Interviewer: What is the target, and where does the binder sit?

Designer: The target is a protein with a DksA/TraR C4-type zinc finger domain. The site spans several helices and a loop, mixing hydrophobic and charged side chains, and an 81-residue minibinder meets it mainly through binder helices 2 and 4. All structures and binding outcomes here are computational estimates, and none has been measured.

Interviewer: The target sequence is: MPLDASRSEPRTHRLSAQEARQRLEHARDTRLAQLRALAGTGRTADDRFLAEQKAAVEGVLAEIDAAFARVTDGTYGRCEGCGKPVPAERLEILPYTRHCVACRTRTA

The starting binder is: SAKELRRRLKKIIKKMKKKGLSKKMIKIVKFVLKNSKYYSRAFLEAFIKLAEKALKVSSPLGLMIIEAQLEKMVFEFRPPQ

The predicted pose of the binder on its target:
Amino acid sequence: MPLDASRSEPRTHRLSAQEARQRLEHARDTRLAQLRALAGTGRTADDRFLAEQKAAVEGVLAEIDAAFARVTDGTYGRCEGCGKPVPAERLEILPYTRHCVACRTRTA
Amino acid sequence: SAKELRRRLKKIIKKMKKKGLSKKMIKIVKFVLKNSKYYSRAFLEAFIKLAEKALKVSSPLGLMIIEAQLEKMVFEFRPPQ
Repeated sequence: MPLDASRSEPRTHRLSAQEARQRLEHARDTRLAQLRALAGTGRTADDRFLAEQKAAVEGVLAEIDAAFARVTDGTYGRCEGCGKPVPAERLEILPYTRHCVACRTRTA
Repeated sequence: SAKELRRRLKKIIKKMKKKGLSKKMIKIVKFVLKNSKYYSRAFLEAFIKLAEKALKVSSPLGLMIIEAQLEKMVFEFRPPQ
């Protein structure tokens, strides 16, 4: 029987697992639509720019997949740098982020 | 100056709303404004230049690319090499 005696934060004030999955699903759908739009324009002989844009979108899809895993593990929404909750306004624009702004922008 | 860069961000937000640009793009610019103290001057100048480009672009694909680039800037902030 595991003991959770150190738990102090209320779960109802954080994004629920269902809300987190909904935001990640929307972000994934948006990125898949972007890939489809880029594929529709990739008929030229020189595709370097389009390949760079496609790779960037695919990188975000990989981050979204990793964020889904964190929802399943129960660790979603925590900053990996300082351990504090990532502010809701940041998760709204970047639901797949691992860090708060302060930790992401630190020098060293 | 940091005050001037914040003024430019506020003007960009007003123009984006007037042009009817996406809610997501506007939210990204608002986020950078609210958190401007965390970003270098060089970052803010580059971000503003890209956001101003969105005001001049009319194609839906071009706007989608710029929105993705603005989001990437906010997500992938790294110290310069």

Which way does changing binder Phe31 to Asp shift affinity?

Designer: Sharply downward, the prediction says. Phe31, in helix 2, rests against target Glu89, Arg90, Ile93 and Val101, and with Asp no reliable bound arrangement emerges. A short, charged side chain probably cannot replace the ring's broad nonpolar surface. The starting binder remains the current lead.

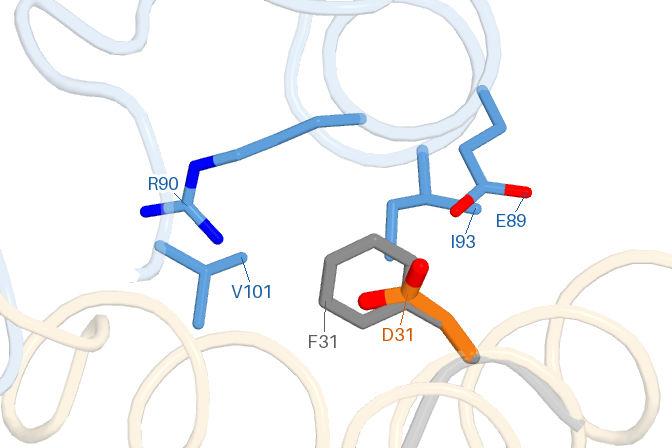
Phe31 to Asp, overlaid on the earlier design's pose, with the old side chain gray, the new one orange, and target Glu89, Arg90, Ile93 and Val101 blue. In every panel, a dashed line is a polar contact in that particular model; the text follows the consensus of the predictions, so the two can differ.

Interviewer: For the Tyr39 to Pro variant, how does binding move?

Designer: Upward: predicted binding improves. This loop tyrosine only grazes target Val101 and Thr105, and proline grazes just Thr105. Elsewhere, binder Val74 gains a backbone hydrogen bond with target Arg90, and binder Phe77 meets target Val101. Proline may restrain the loop in a way that seats the binder better. This becomes the current lead.

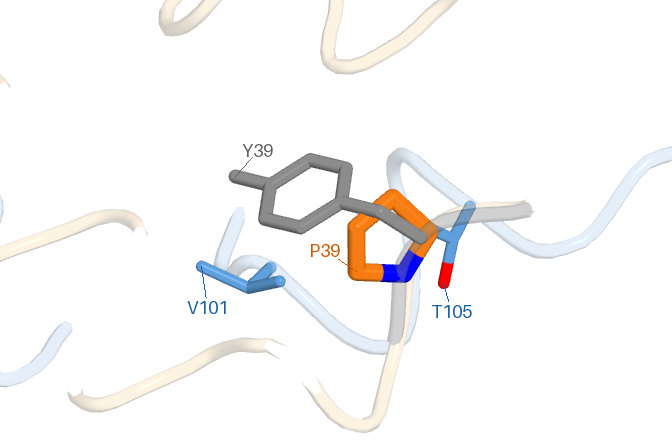
Tyr39 to Pro, beside target Val101 and Thr105.

Interviewer: Is Glu76 to Leu likely to hurt the interaction?

Designer: No, it is predicted to stay about the same. Either side chain at this helix 4 position merely brushes target Arg104, so the added hydrophobic surface seems to have little to cover. The change is not kept.

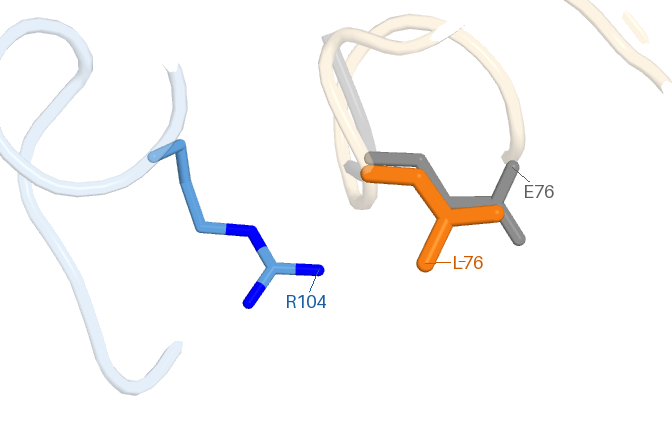
Glu76 to Leu, beside target Arg104.

Interviewer: Does Arg78 to Trp loosen the binder's hold?

Designer: Yes, the modelled hold is far weaker. Arg78, in the loop after helix 4, lies near the similarly positive target Arg104. Trp removes that pairing but only skims target Thr105. The bulky ring may be awkward here, though the contacts don't explain so large a loss. Arg78 stays.

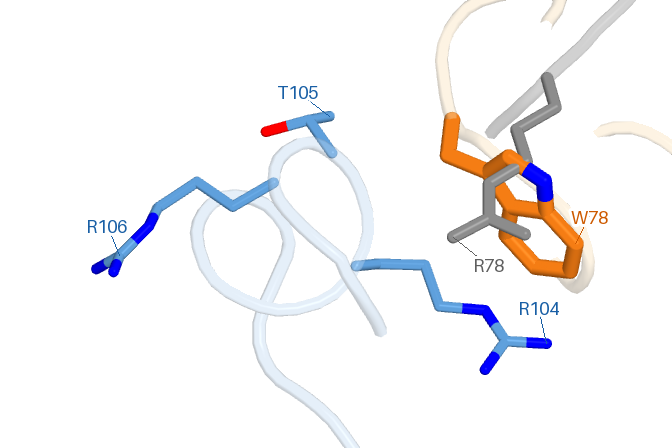
Arg78 to Trp, with target Arg104, Thr105 and Arg106.

Interviewer: Does Phe75 to Lys give the target a stronger partner than the current lead?

Designer: No, a roughly equivalent one is predicted. Phe75, in helix 4, lies against target Glu63, Leu94, Tyr96 and Thr97. Lys still reaches Leu94 and Tyr96, keeps the backbone hydrogen bonds to target Arg90 and Arg104, and forms a salt bridge with Glu63. That charge pair may offset losing the ring. Phe75 stays.

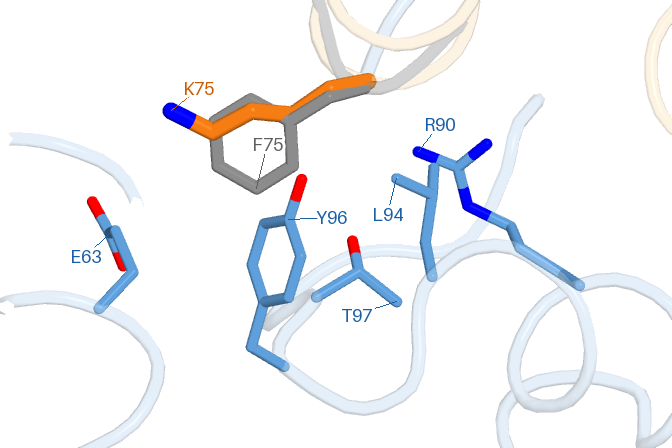
Phe75 to Lys, among target Glu63, Arg90, Leu94, Tyr96 and Thr97.

Interviewer: Is Ile28 to Trp enhancing, neutral or detrimental for affinity?

Designer: Strongly detrimental, as computed. Ile28, in helix 2, sits against target Ile93, whereas Trp finds no lasting contact. Binder Lys24 also loses its hydrogen bond to the Ile93 backbone, and binder Lys27 its packing against target Glu92, although binder Gln69 now meets target Gln53. The large ring probably disturbs the fit of helix 2, and Ile28 stays.

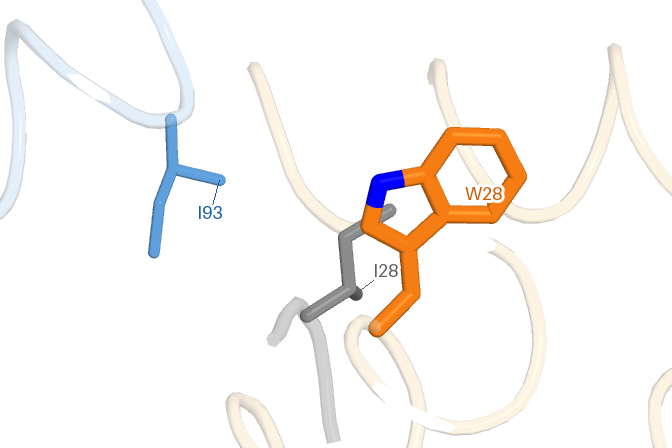
Ile28 to Trp, beside target Ile93.

Interviewer: In which direction does Tyr38 to Glu move affinity?

Designer: Downward; affinity is expected to drop. From its loop, Tyr38 covers target Val101, Ala102 and Thr105, while Glu reaches only Val101. A carboxylate is probably a poor match for this largely nonpolar patch. The current lead keeps Tyr38.

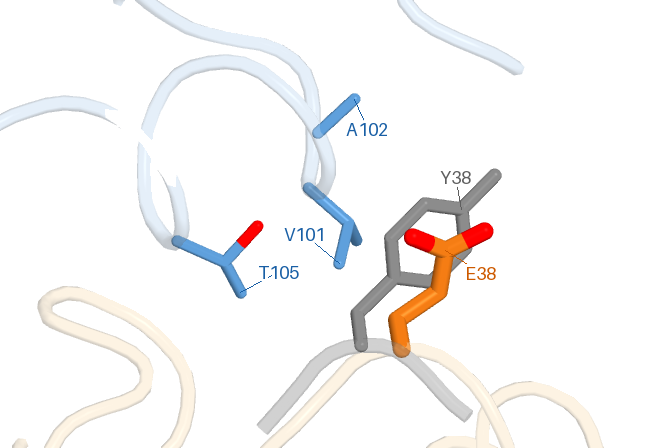
Tyr38 to Glu, with target Val101, Ala102 and Thr105.

Interviewer: What happens to binding in the Asn35 to Leu variant?

Designer: Predicted binding deteriorates. Asn35, in helix 2, lightly touches target Glu89 and Val101, and Leu only grazes Val101. The larger difference is nearby, where binder Tyr38 loses its packing against target Val101, Ala102 and Thr105, though binder Pro79 picks up Val101. The harm may therefore be indirect. Asn35 stays.

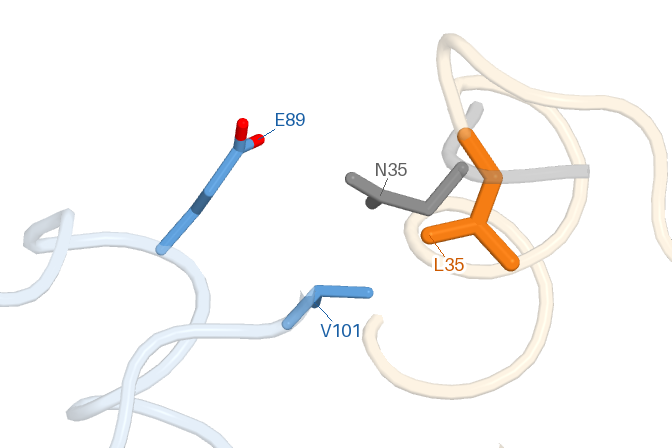
Asn35 to Leu, near target Glu89 and Val101.

Interviewer: Would Phe75 to Ile harm the interaction?

Designer: Yes, severely, according to the prediction. Ile keeps the backbone hydrogen bonds and still meets target Leu94 and Tyr96, but loses target Glu63 and Thr97. This shorter, branched side chain seems to lack the ring's reach, and unlike Lys it offers no salt bridge in exchange. The change is dropped.

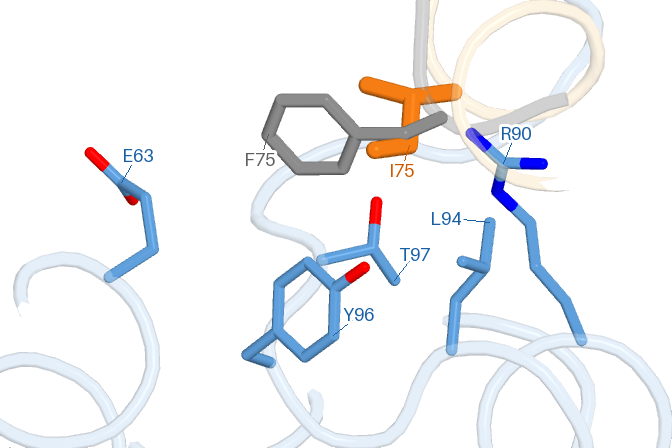
Phe75 to Ile, among target Glu63, Arg90, Leu94, Tyr96 and Thr97.

Interviewer: Does Tyr38 to Phe reduce how well the binder holds on?

Designer: No, the modelled hold is essentially unaffected. Phe covers target Val101, Ala102 and Thr105 just as Tyr does, which suggests the hydroxyl contributes little. With nothing gained, Tyr38 remains.

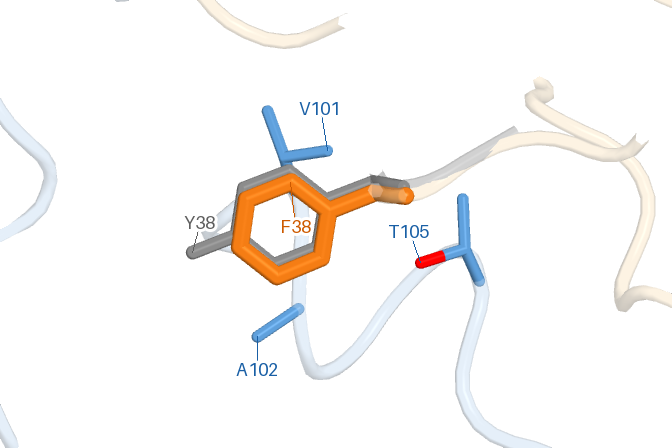
Tyr38 to Phe, with target Val101, Ala102 and Thr105.

Interviewer: Does Lys27 to Arg make the binder a stronger partner?

Designer: No, a comparable one, as computed. Lys27, in helix 2, leans against target Glu92 and forms a salt bridge with it. Arg gives that up and just brushes target Ile93. The bridge may be worth little, as is common for charge pairs exposed to water. Lys27 stays.

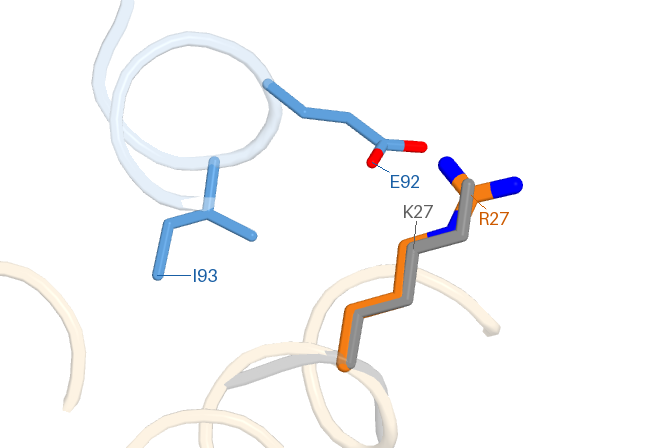
Lys27 to Arg, near target Glu92 and Ile93.

Interviewer: How would you classify Glu76 to Thr: enhancing, neutral or detrimental?

Designer: Enhancing, by the prediction. Thr, like Glu, makes only glancing contact with target Arg104, so the contacts don't explain the gain. Removing the negative charge seems insufficient, since Leu does that too without benefit. Thr76 joins Pro39 in the current lead.

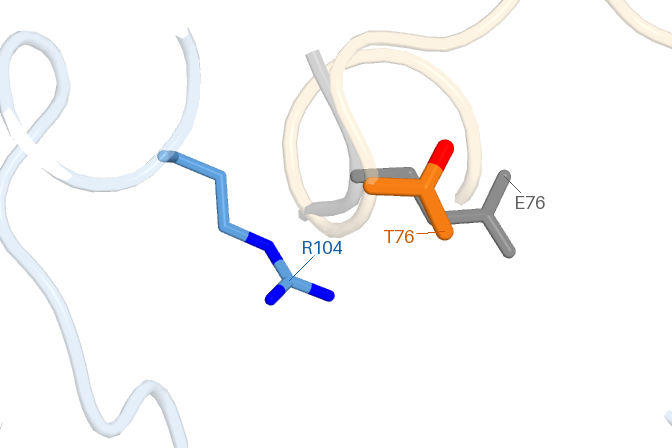
Glu76 to Thr, beside target Arg104.

Interviewer: Which way does Phe77 to Gly shift affinity?

Designer: Downward; computed affinity falls. Phe77, in the loop after helix 4, spreads over target Arg90, Val101, Arg104 and Thr105. Gly only skims target Arg104 and Ala108, while binder Arg78 settles against Ala108. Losing the ring probably leaves that surface less covered, and glycine may also loosen the loop. Phe77 is retained.

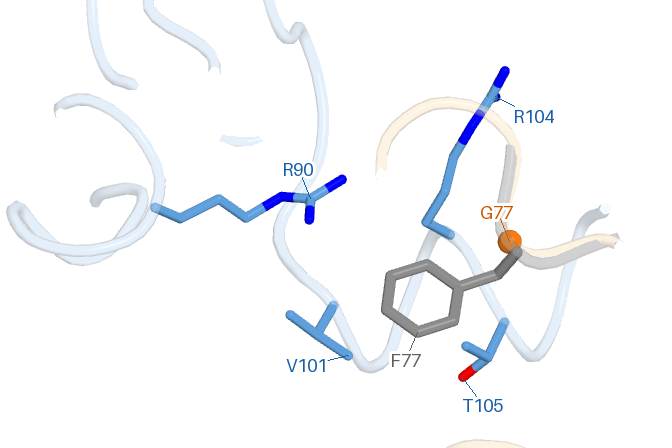
Phe77 to Gly, with target Arg90, Val101, Arg104 and Thr105.

Interviewer: For the Ala68 to Ile variant, which way does binding go?

Designer: Upward: binding is predicted to improve. Ala68, in helix 4, has no consistent contact with the target, whereas Ile reaches target Gln34 and Val57. The larger hydrophobic side chain probably fills space that a methyl group leaves open. Ile68 is carried into the current lead.

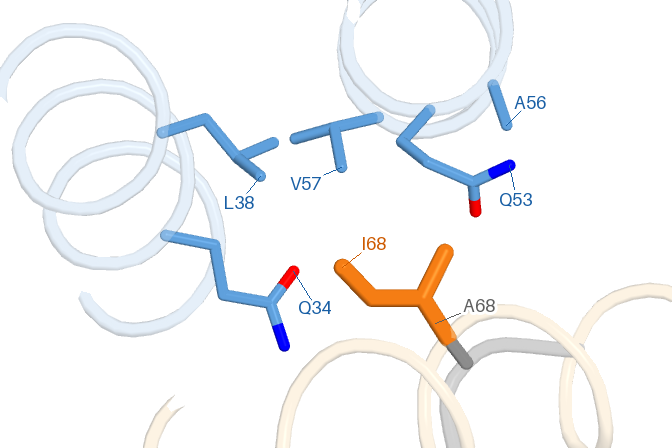
Ala68 to Ile, among target Gln34, Leu38, Gln53, Ala56 and Val57.

Interviewer: Is Val74 to Asn likely to hurt the interaction?

Designer: Yes, a large loss is predicted. Val74, in helix 4, touches target Leu94 and makes a backbone hydrogen bond with target Arg90. Asn keeps the Leu94 contact but loses the bond. Binder Ile28 also parts from target Ile93, while binder Gln69 gains a hydrogen bond to target Gln53. A polar amide beside leucine may unsettle the wider fit. Val74 stays.

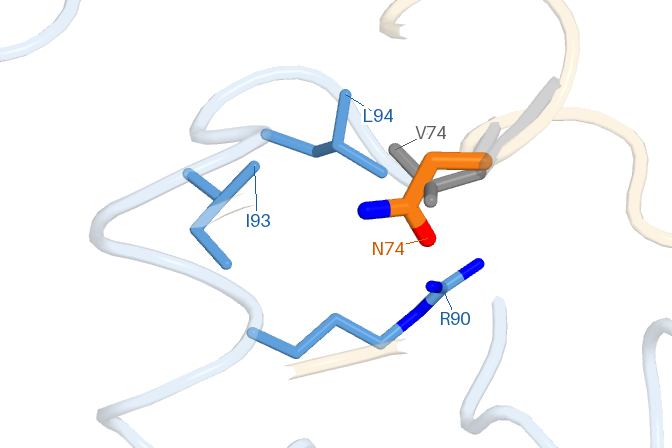
Val74 to Asn, near target Arg90, Ile93 and Leu94.

Interviewer: Does Tyr38 to Leu weaken the hold on the target?

Designer: No, the expected hold is about the same. Leu keeps target Val101 but gives up Ala102 and Thr105. Glu has that same reduced footprint and fares worse in its round, so nonpolar character seems to matter more here than covering the whole patch. The current lead is unchanged.

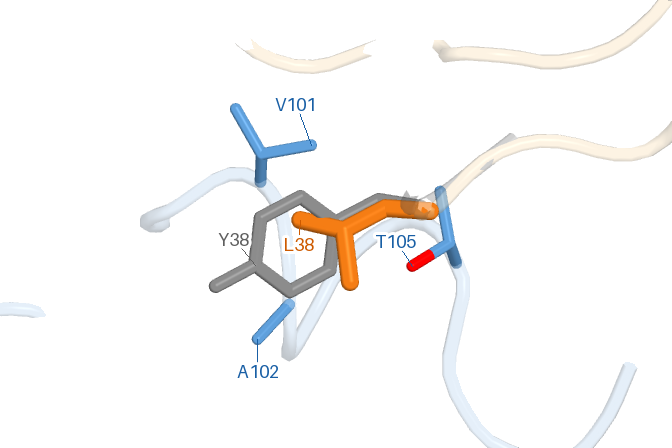
Tyr38 to Leu, with target Val101, Ala102 and Thr105.

Interviewer: Does Phe75 to Tyr offer a stronger partner than the current lead?

Designer: No, the prediction is for an equivalent one. Tyr loses the contact with target Glu63, but keeps target Leu94, Tyr96 and Thr97 and the backbone hydrogen bond to target Arg104. Either aromatic ring appears to cover this loop adequately. Phe75 remains.

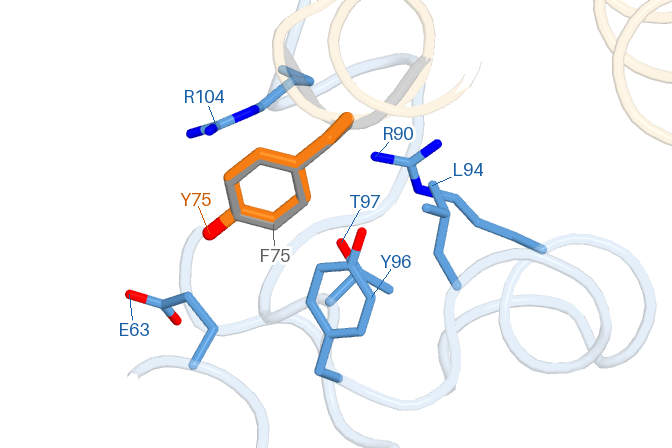
Phe75 to Tyr, among target Glu63, Arg90, Leu94, Tyr96, Thr97 and Arg104.

Interviewer: Is the effect of Met64 to His enhancing, neutral or detrimental?

Designer: Detrimental to predicted affinity. Met64, in helix 4, lies along target Gln34, Ala37 and Leu38, while His makes no persistent contact. Flexible, nonpolar methionine probably follows this helical surface better than a rigid, polar ring. Met64 stays.

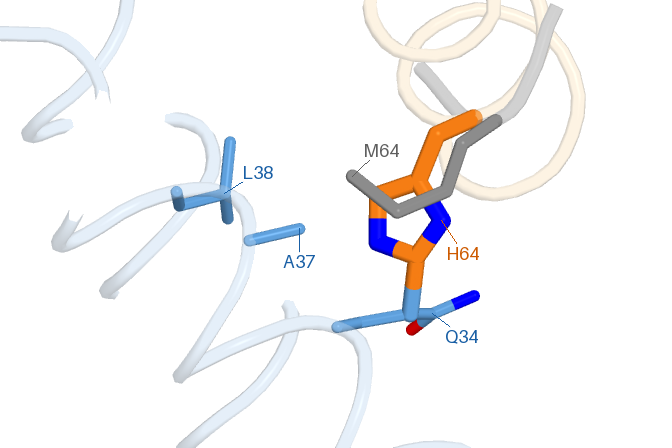
Met64 to His, near target Gln34, Ala37 and Leu38.

Interviewer: In which direction does Lys24 to Phe shift affinity?

Designer: Neither; modelled affinity is about unchanged. Lys24, in helix 2, touches target Ile93 and hydrogen bonds to its backbone, but sits near the positive target Arg31. Phe still touches Ile93 and removes the like-charge pairing, at the cost of the hydrogen bond and binder Ile28's contact with Ile93. These effects may cancel. Lys24 stays.

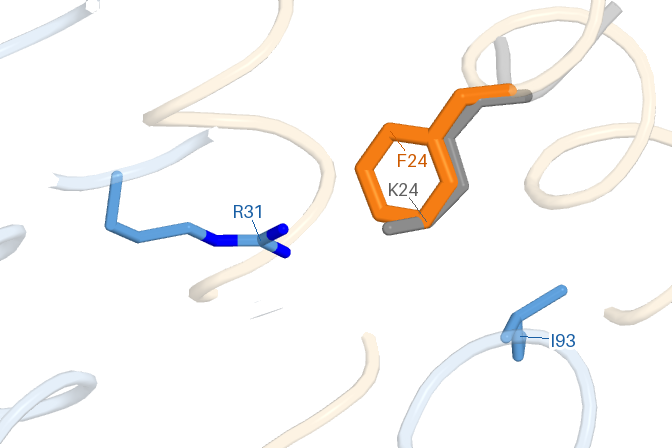
Lys24 to Phe, near target Arg31 and Ile93.

Interviewer: Which design comes out best overall?

Designer: The one combining Tyr39 to Pro, Glu76 to Thr and Ala68 to Ile. It is predicted to bind far better than the starting binder, and its interface is modelled with confidence. Its sequence is: SAKELRRRLKKIIKKMKKKGLSKKMIKIVKFVLKNSKYPSRAFLEAFIKLAEKALKVSSPLGLMIIEIQLEKMVFTFRPPQ

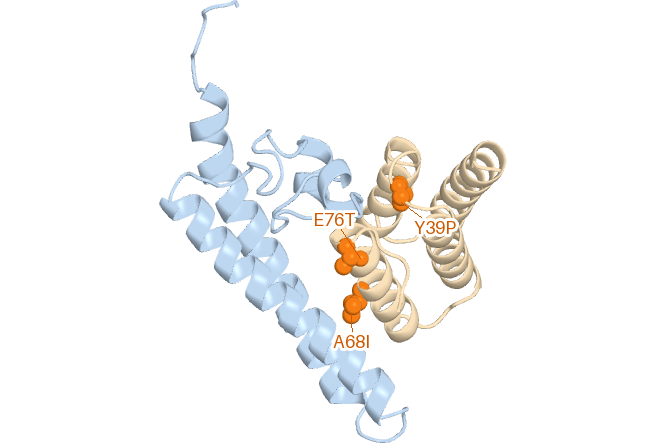
The whole final complex, with the target pale blue, the binder pale orange, and the changed side chains Pro39, Ile68 and Thr76 as orange spheres.

Interviewer: What does this target want from a binder?

Designer: The predictions favor well-fitted hydrophobic side chains along the target stretch from Glu89 to Thr105. On the binder, that means Phe31 and Phe77 around target Val101, Ile28 against target Ile93, and Val74 against target Leu94. Binder position 38 accepts Tyr, Phe or Leu. Position 75 accepts Phe, Tyr or a Lys that pairs with target Glu63.

On the target's helical surface around Gln34, Leu38 and Val57, they favor nonpolar side chains with enough reach, namely binder Met64 and Ile68. They also favor Pro39 and Thr76 at the binder's rim, though neither has much direct contact. Binder Glu71 forms a salt bridge with target Arg31 and a hydrogen bond with target Tyr96, but no round tests its worth, while binder Lys24 and Lys27 each tolerate the replacement tried.

On the binder, the predictions argue against acidic residues at 31 or 38, polar replacements such as His at 64 or Asn at 74, Trp at 28 or 78, and trading a ring for Ile at 75 or Gly at 77. They also favor Asn35 over Leu, perhaps because even a lightly touching residue can affect how its neighbors meet the target.